The target was the epsilon subunit of the F0F1 ATP synthase from Spiroplasma. The site spanned strands carrying glutamate, tyrosine and isoleucine side chains, and loops presenting another tyrosine and an adjacent aspartate and lysine.

Target sequence: MSGLRLKIITPNGIYLDKEVEYVNTQTVAGDMTIYSRHASIVSTLKIGVVKYATDKGIQYVHVHRGLLRVNQNQVLILSQWLYLVDEKGKKTGEKF

Starting antibody Fv: VH: EVQLVESGGGLVQPGGSLRLSCAASGFTVSEYFMSWVRQAPGKGLEWVSLILLGGDTNYADSVKGRFIISRDNSKNTLYLQMNSLRAEDTAVYYCARAETLVKMDVWGQGTTVTVSS VL: DIQLTQSPSFLSASVGDRVTITCRASQGIGTRLAWYQQKPGKAPKLLIYGADSLESGVPSRFSGSGSGTEFKLTISSLQPEDFATYYCQQGDLSFTLTFGQGTRLEIK

Predicted structure:
């Protein structure tokens, strides 16, 4: 059974390439939660928080000026830069 | 404080229907996976149903077509509509929040359903 | 569907013992496994998630290990309050969940 694969890339390289349970994002076309078997989409991301879950828990990443591509079970986020945040949006990691 | 409280269990005849409720407090139900899990007397845990953040649902084969999981976000409440009940549906029914598919971290106290003539 | 088989189904042990319970999956599940404790008349309580991560508030004598098809729950020094039934649970990325049949742990 194919799961959902999330890849997050900035000019500094690949930040994340992992199986996830879902990805929640904010796009200029609207907010969305992506699961496996989601329809294909390309959209501009708003500056804001991307939330994703793995078997180890939920992670939150603040992304800046990016693109979202969903195709089959692949989610690609391209962002100029990002940093980790907690569930309240407070920065917890360095800029990537 | 995070809490789940189930209600709506009772005695029902075979072929009958019953709706279980699970009131959530301290968190927003639409931000988590929510699940029903049951346990027949003297038996182990059996997963029943899951509702995803976006509202999609999935069910165990044993209840598919008879049970409907739903939620009302304005009341922060999860439901399980049980139709065409059978004796083997007799169990304690638990409502659970899941942060991930392998982290059911909050459980209610359970509500008992008895299907008997 | 993915089946989980626990061994042993029943275990008798003494306070202070090291106890290991095994869960085997019918196919590879990565680290997508949780362990729960349940006492009679009570709801299950999460112990371990993601195969090896200890839930907040759970004593450190509990630990989990494994990946793929074989997983273990270990209690390093059994305490009187640990007598309970233990369940493993997997969460498939197609959103089907499964519990093992349970392991009942009793005091010797």
């Amino acid at each position: 059974m194919s799961g959902l694969r999330l890849k997050i890339i900035t000019p500094n390289g690949i930040y994340l390439d992992k199986e996830v349970e879902y990805v929640n994002t904010q796009t200029v076309a609207g907010d969305m939660t992506i699961y496996s078997r989601h329809a294909s989409i390309v959209s501009t991301l708003k500056i804001g928080v991307v939330k994703y879950a793995t078997d180890k828990g939920i992670q939150y990443v603040h992304v800046h000026r990016g693109l979202l591509r969903v195709n089959q079970n692949q989610v690609l986020i391209l962002s100029q830069w990002l940093y980790l945040v907690d569930e309240k949006g407070k920065k917890t990691g360095e800029k990537f | 404080e995070v809490q789940l409280v189930e209600s709506g269990g009772g005695l029902v005849q075979p072929g009958g229907s019953l709706r279980l409720s699970c009131a959530a407090s301290g968190f927003t139900v639409s931000e988590y996976f929510m699940s029903w899990v049951r346990q027949a007397p003297g038996k182990g845990l059996e997963w029943v149903s899951l509702i995803l953040l976006g509202g999609d649902t999935n069910y165990a084969d044993s209840v598919k077509g008879r049970f409907i999981i739903s939620r009302d976000n304005s009341k922060n409440t999860l439901y399980l509509q049980m139709n065409s009940l059978r004796a083997e549906d007799t169990a304690v029914y638990y409502c659970a929040r899941a942060e991930t598919l392998v982290k059911m971290d909050v459980w209610g106290q359970g509500t008992t359903v008895t299907v008997s003539s | 569907d993915i089946q989980l088989t626990q061994s042993p189904s029943f275990l008798s042990a003494s306070v202070g013992d090291r106890v290991t319970i095994t869960c085997r999956a019918s196919q590879g599940i990565g680290t997508r496994l949780a362990w729960y404790q349940q006492k009679p008349g009570k709801a299950p309580k999460l112990l371990i998630y993601g195969a090896d991560s200890l839930e907040s508030g759970v004593p450190s004598r509990f630990s989990g290990s494994g990946s793929g098809t074989e997983f273990k729950l270990t209690i390093s020094s059994l305490q009187p309050e640990d007598f309970a039934t233990y369940y493993c649970q997997q969460g498939d990325l197609s959103f089907t969940l499964t519990f093992g049949q349970g392991t009942r742990l009793e005091i010797k």

All structures and binding outcomes here were computed, and none was measured. Numbering runs sequentially along each chain. The prefixes H: and L: mark the binder's heavy and light chains, and unprefixed residues belong to the target. Each candidate was compared with the parent, the best design up to that point.

## Candidate 1: L:Ser94

After substitution of L:serine 94 to tryptophan, the binder was predicted to bind far more loosely. The serine, in CDR-L3, had only grazed Met1, and the variant had no reliable pose. The large indole may not have fitted at this edge.

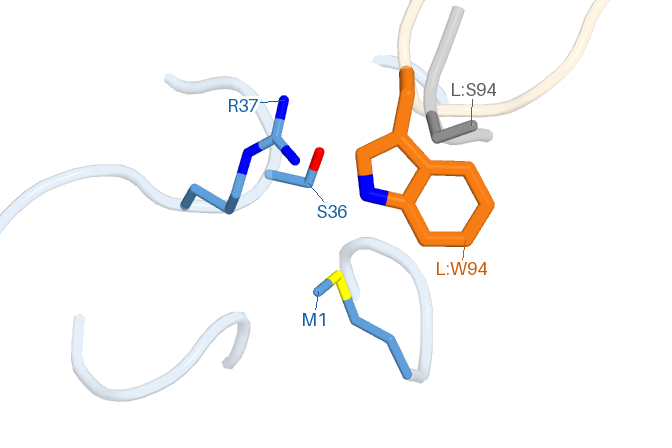
L:serine 94 (gray) to tryptophan (orange), with target Met1, Ser36 and Arg37 (blue). Here and below, any dashes link polar atoms that lie close in one sampled model; some don't hold up in repeat predictions, and the text doesn't count them.

## Candidate 2: H:Glu99

Versus the parent, H:glutamate 99 to aspartate bound far worse in the model. This CDR-H3 glutamate had rested against Ile58, whereas the variant could not be placed with confidence. Aspartate kept the charge but lost a methylene, perhaps leaving too little nonpolar surface for the isoleucine.

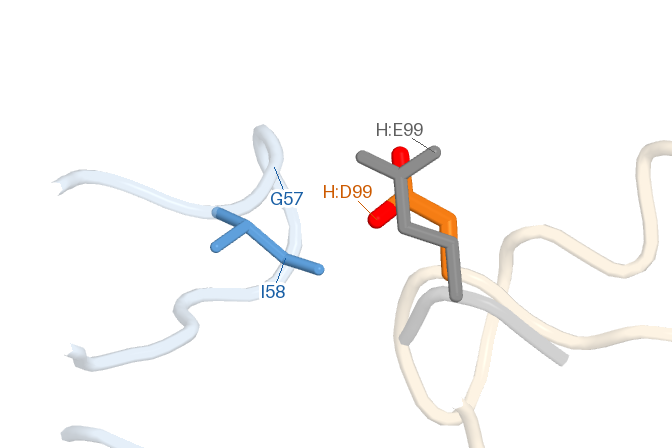
H:glutamate 99 to aspartate, with Gly57 and Ile58.

## Candidate 3: H:Leu101

With H:leucine 101 to asparagine in place, the binder was predicted to fall far short of the parent. The CDR-H3 leucine had lain against Glu21 and hydrogen-bonded to it through its backbone. No dependable pose remained. Asparagine is similar in size but polar, suggesting that nonpolar packing mattered.

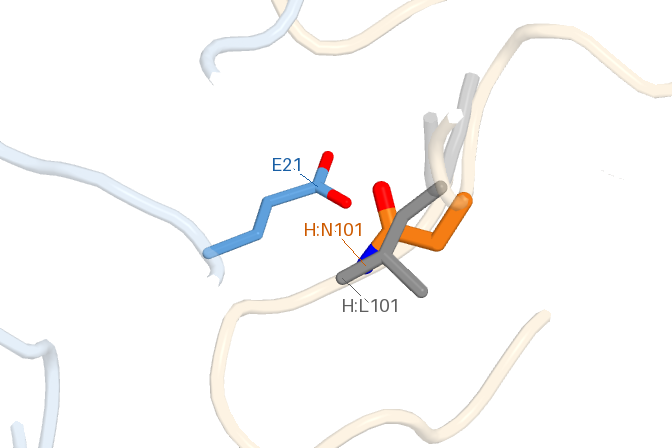
H:leucine 101 to asparagine, with Glu21.

## Candidate 4: H:Thr100

Bearing the H:threonine 100 to serine substitution, the binder was expected to bind more strongly. In CDR-H3, threonine had touched Thr54, Asp55 and Gly57, while serine touched only Asp55. However, H:Tyr32 now met Ile58, and L:Ser53 hydrogen-bonded to Lys56. Removing a methyl group may have let neighbouring loops settle closer. This candidate became the parent.

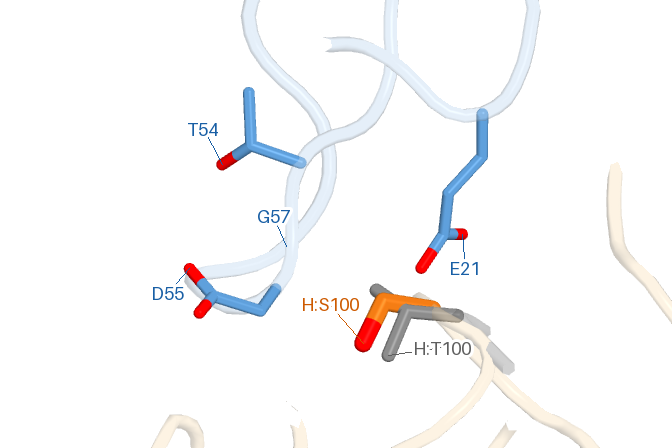
H:threonine 100 to serine, with Glu21, Thr54, Asp55 and Gly57.

## Candidate 5: L:Tyr49

With L:tyrosine 49 to phenylalanine, the computed hold on the target was essentially unchanged. Either ring at this framework position lay against Lys56, so the hydroxyl appeared dispensable. The parent kept its tyrosine.

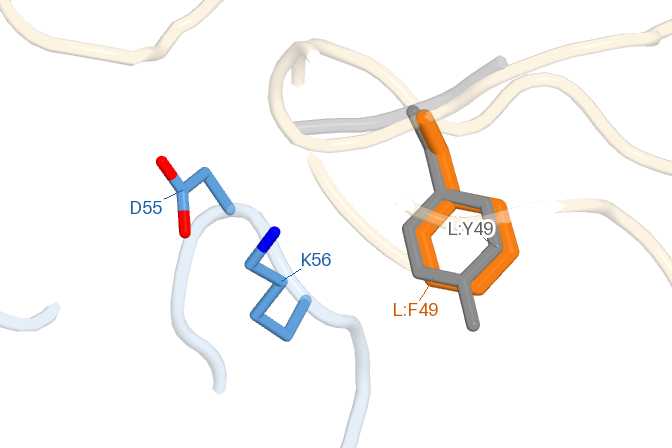
L:tyrosine 49 to phenylalanine, with Asp55 and Lys56.

## Candidate 6: L:Gly50

After substitution of L:glycine 50 to tyrosine, predicted binding was far looser. The backbone of this CDR-L2 glycine had hydrogen-bonded to Lys56, and the variant found no convincing pose. So close an approach probably left no room for a ring.

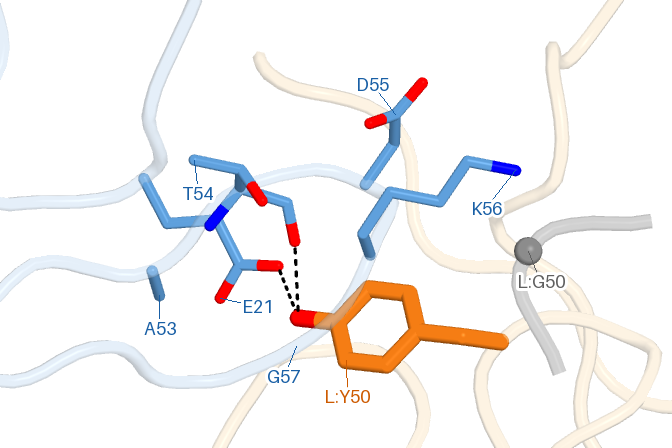
L:glycine 50 to tyrosine, with Glu21 and the stretch from Ala53 to Gly57.

## Candidate 7: H:Asp56

Versus the parent, H:aspartate 56 to glutamine was predicted to bind better. The CDR-H2 aspartate had made no lasting contact, and glutamine merely brushed Tyr35. The contacts hardly explained the gain, though shedding a negative charge may have suited a site with several acidic residues. The substitution was carried forward.

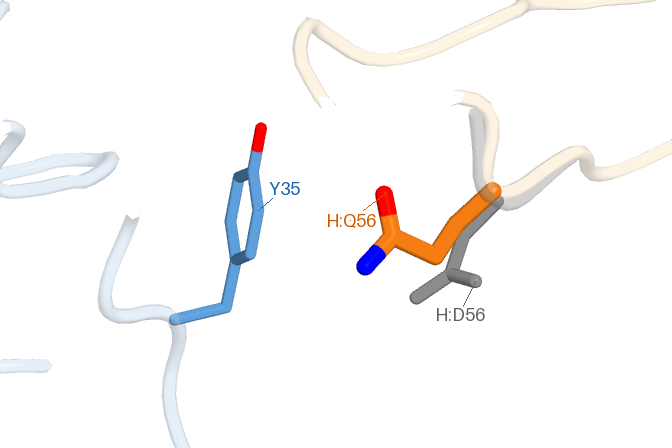
H:aspartate 56 to glutamine, with Tyr35.

## Candidate 8: H:Glu99

With H:glutamate 99 to leucine in place, the binder outperformed the parent in the model. In this parent, glutamate both leaned on Ile58 and hydrogen-bonded to its backbone. Leucine kept only the packing, while H:Lys103 gained a hydrogen bond to the Lys56 backbone and H:Phe33 lost contact with Glu21. Together with the aspartate result, this suggested that nonpolar surface against Ile58 mattered more than charge. The leucine joined the parent.

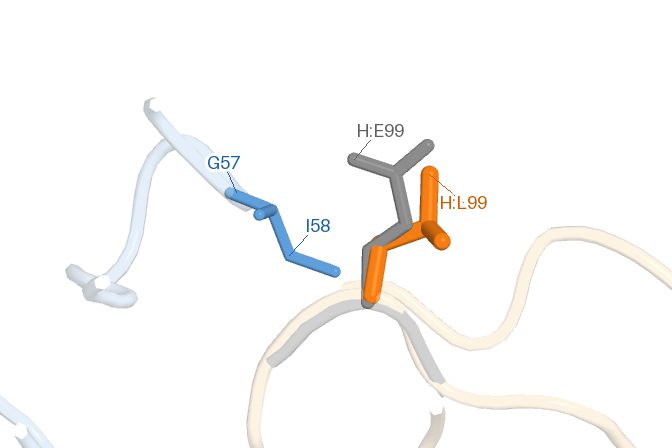
H:glutamate 99 to leucine, with Gly57 and Ile58.

## Candidate 9: L:Leu93

Bearing the L:leucine 93 to phenylalanine substitution, the binder had about the same predicted strength. The CDR-L3 leucine had touched Gly3 and Glu19, and the ring added Ser2 and Glu21. Wider contact with these polar residues brought no evident benefit, and leucine stayed.

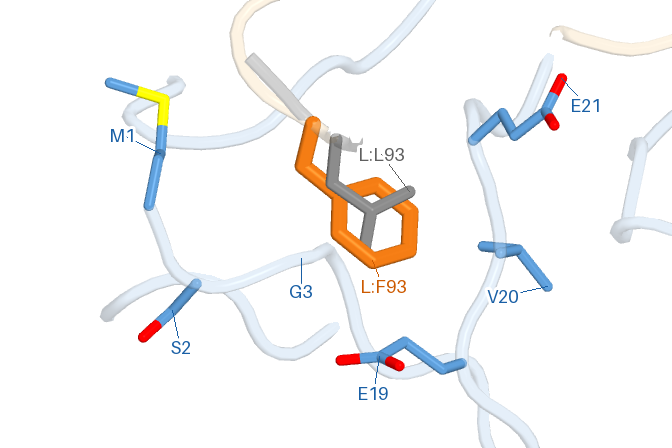
L:leucine 93 to phenylalanine, with Met1 to Gly3 and Glu19 to Glu21.

## Candidate 10: L:Tyr49

With L:tyrosine 49 to arginine, the modelled hold loosened. Arginine still lay along Lys56 and added a hydrogen bond to its backbone, but H:Lys103 lost its own bond to that backbone and H:Ser100 parted from Asp55. An uncharged ring, whether tyrosine or phenylalanine, seemed a better neighbour for the lysine than another cation.

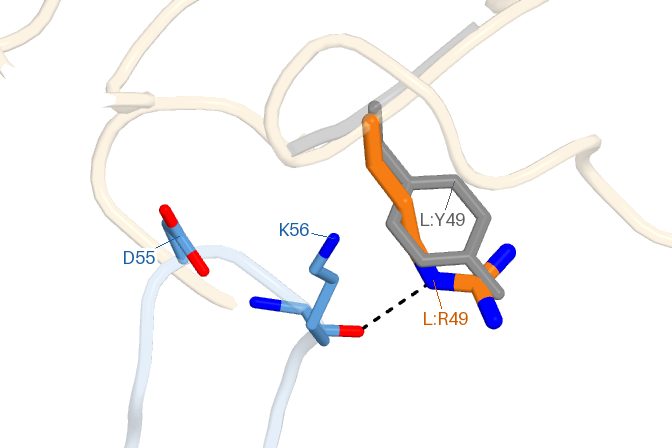
L:tyrosine 49 to arginine, with Asp55 and Lys56.

## Candidate 11: L:Glu55

After substitution of L:glutamate 55 to glutamine, the binder was expected to bind much as before. Neither residue at this CDR-L2 position made sustained contact with the target, which probably explained why removing the charge mattered little. The glutamate was retained.

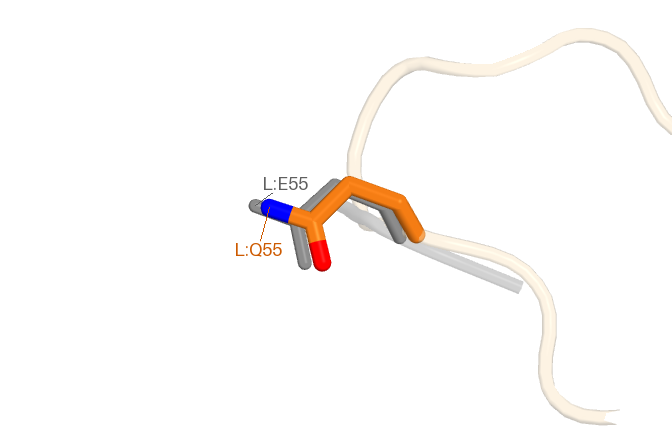
L:glutamate 55 to glutamine, with no target residue near enough to be drawn.

## Candidate 12: L:Phe95

Versus the parent, L:phenylalanine 95 to valine was computed to bind worse. The CDR-L3 ring had rested on Tyr35, whereas valine kept no stable contact, presumably being too short. A new hydrogen bond from H:Ser100 to the Asp55 backbone did not compensate.

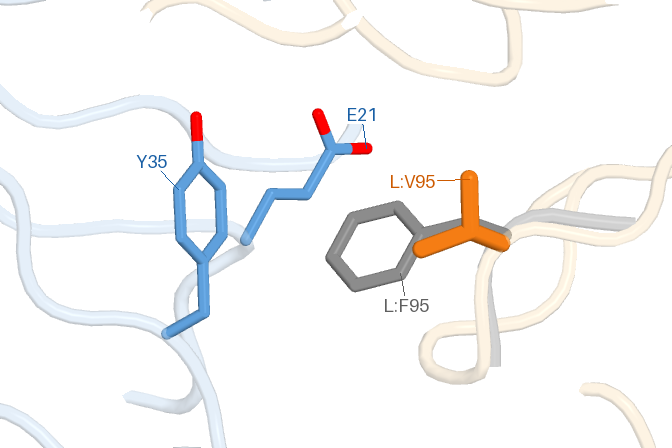
L:phenylalanine 95 to valine, with Glu21 and Tyr35.

## Candidate 13: L:Gly50

With L:glycine 50 to phenylalanine in place, the binder was predicted to underperform the parent by a wide margin. The glycine backbone had been hydrogen-bonded to both Lys56 and the Asp55 backbone, and the variant gave no trustworthy pose. Since tyrosine had fared similarly, ring bulk was a likelier cause than the hydroxyl.

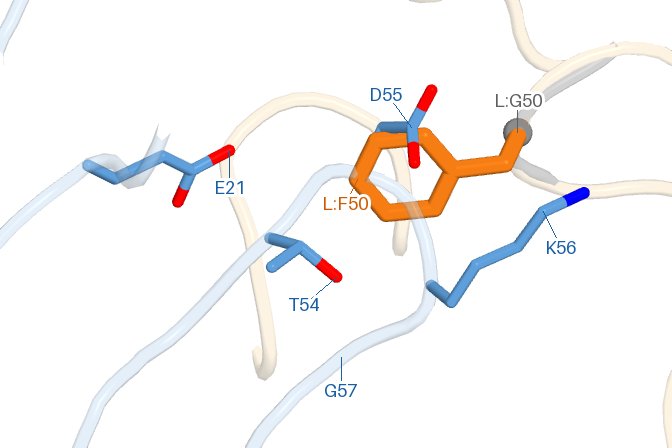
L:glycine 50 to phenylalanine, laid onto the earlier design's pose, with Glu21 and Thr54 to Gly57.

## Candidate 14: L:Ser53

Bearing the L:serine 53 to arginine substitution, the binder was expected to bind far less strongly. The CDR-L2 serine had hydrogen-bonded to Lys56. Arginine instead pressed against that lysine, bringing two positive charges together, and repulsion plausibly drove the loss. H:Lys103 also gave up its bond to the Lys56 backbone, although H:Phe33 regained Glu21.

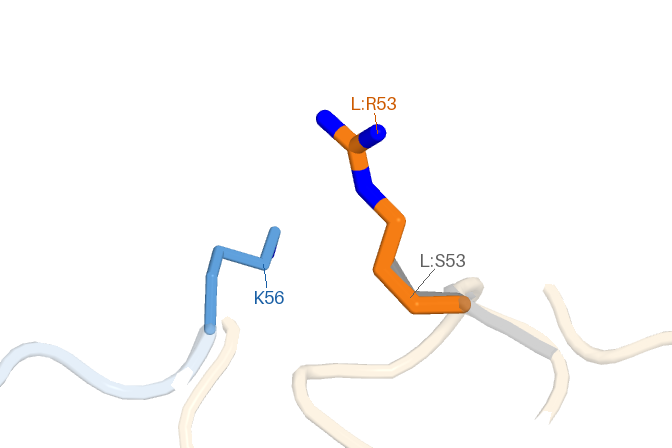
L:serine 53 to arginine, with Lys56.

## Candidate 15: H:Phe33

With H:phenylalanine 33 to histidine, the predicted hold weakened. The CDR-H1 phenylalanine had contacted both Tyr22 and Tyr35. Histidine kept Tyr22 and hydrogen-bonded to Glu21 but lost Tyr35, while a backbone hydrogen bond to Tyr35 shifted from H:Leu53 to H:Gly54. A nonpolar ring spanning both tyrosines appeared to be worth more than the new polar contact.

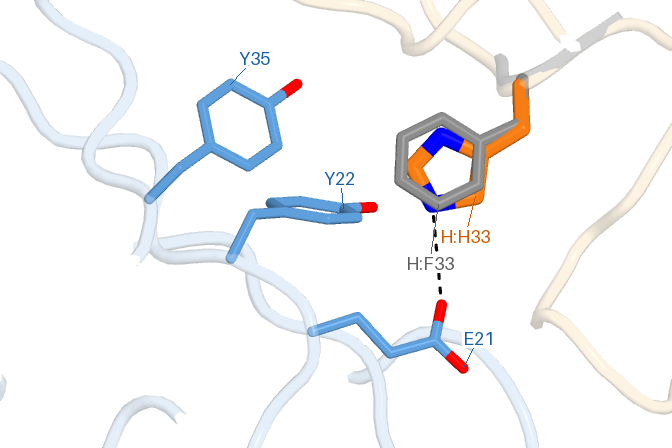
H:phenylalanine 33 to histidine, with Glu21, Tyr22 and Tyr35.

## Candidate 16: H:Leu101

After substitution of H:leucine 101 to tyrosine, the binder was predicted to bind far more loosely. Leucine had supplied packing and a backbone hydrogen bond at Glu21, and the variant had no secure pose. Tyrosine may have been too large where asparagine had been too polar.

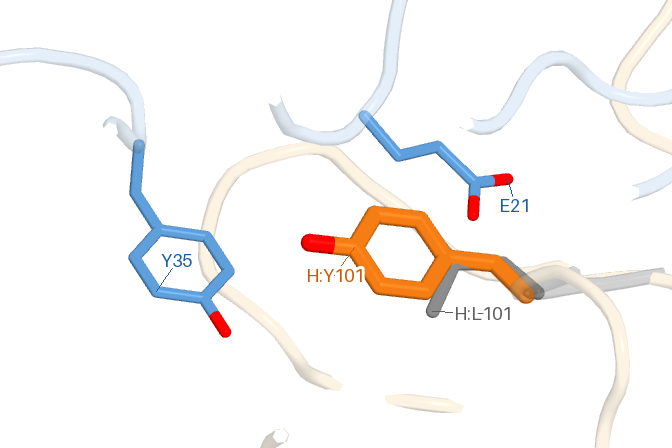
H:leucine 101 to tyrosine, with Glu21 and Tyr35.

## Candidate 17: H:Leu101

Versus the current parent, H:leucine 101 to asparagine again bound far worse in the model. As in candidate 3, the leucine's contacts with Glu21 gave way to an uncertain pose. The gains made elsewhere had apparently not relaxed the preference for a compact nonpolar side chain.

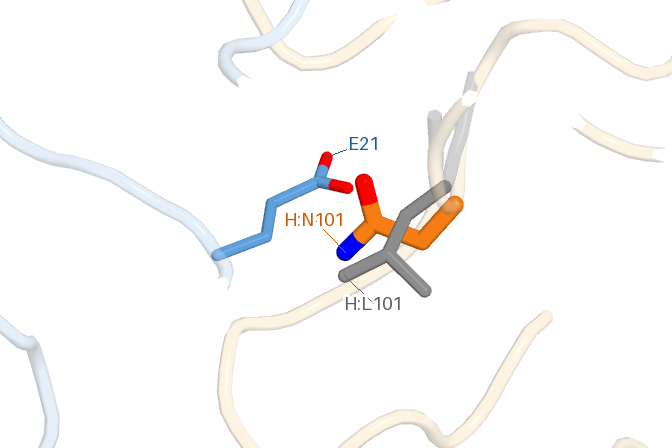
H:leucine 101 to asparagine, laid onto the earlier design's pose, with Glu21.

## The final design

The best design was candidate 8, combining H:threonine 100 to serine, H:aspartate 56 to glutamine and H:glutamate 99 to leucine. It was predicted to bind far better than the starting antibody, with a confidently modelled interface.

Final sequences: VH: EVQLVESGGGLVQPGGSLRLSCAASGFTVSEYFMSWVRQAPGKGLEWVSLILLGGQTNYADSVKGRFIISRDNSKNTLYLQMNSLRAEDTAVYYCARALSLVKMDVWGQGTTVTVSS VL: DIQLTQSPSFLSASVGDRVTITCRASQGIGTRLAWYQQKPGKAPKLLIYGADSLESGVPSRFSGSGSGTEFKLTISSLQPEDFATYYCQQGDLSFTLTFGQGTRLEIK

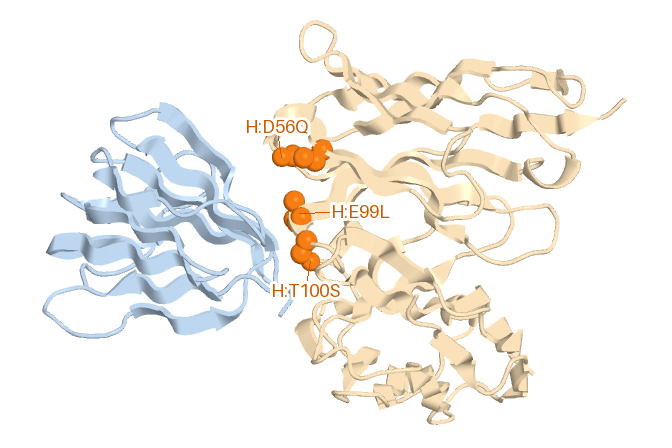
The final complex, with the target pale blue, the binder pale orange and the substituted side chains as orange spheres.

The predictions favored nonpolar side chains of suitable size: leucine at H:99 against Ile58, leucine at H:101 against Glu21, and phenylalanines at H:33 across Tyr22 and Tyr35 and at L:95 on Tyr35. Neutral glutamine was preferred to aspartate at H:56.

Around the Asp55–Lys56 loop, they favored glycine at L:50, serines at H:100 and L:53, and an uncharged aromatic ring at L:49. Salt bridges from L:Asp52 to Lys56 and from L:Arg32 to Glu19 were present in both the starting and final designs, but went untested.

The predictions disfavored arginine beside Lys56, large rings at L:50, L:94 or H:101, and smaller or more polar replacements for the nonpolar residues that met Glu21 and Tyr35.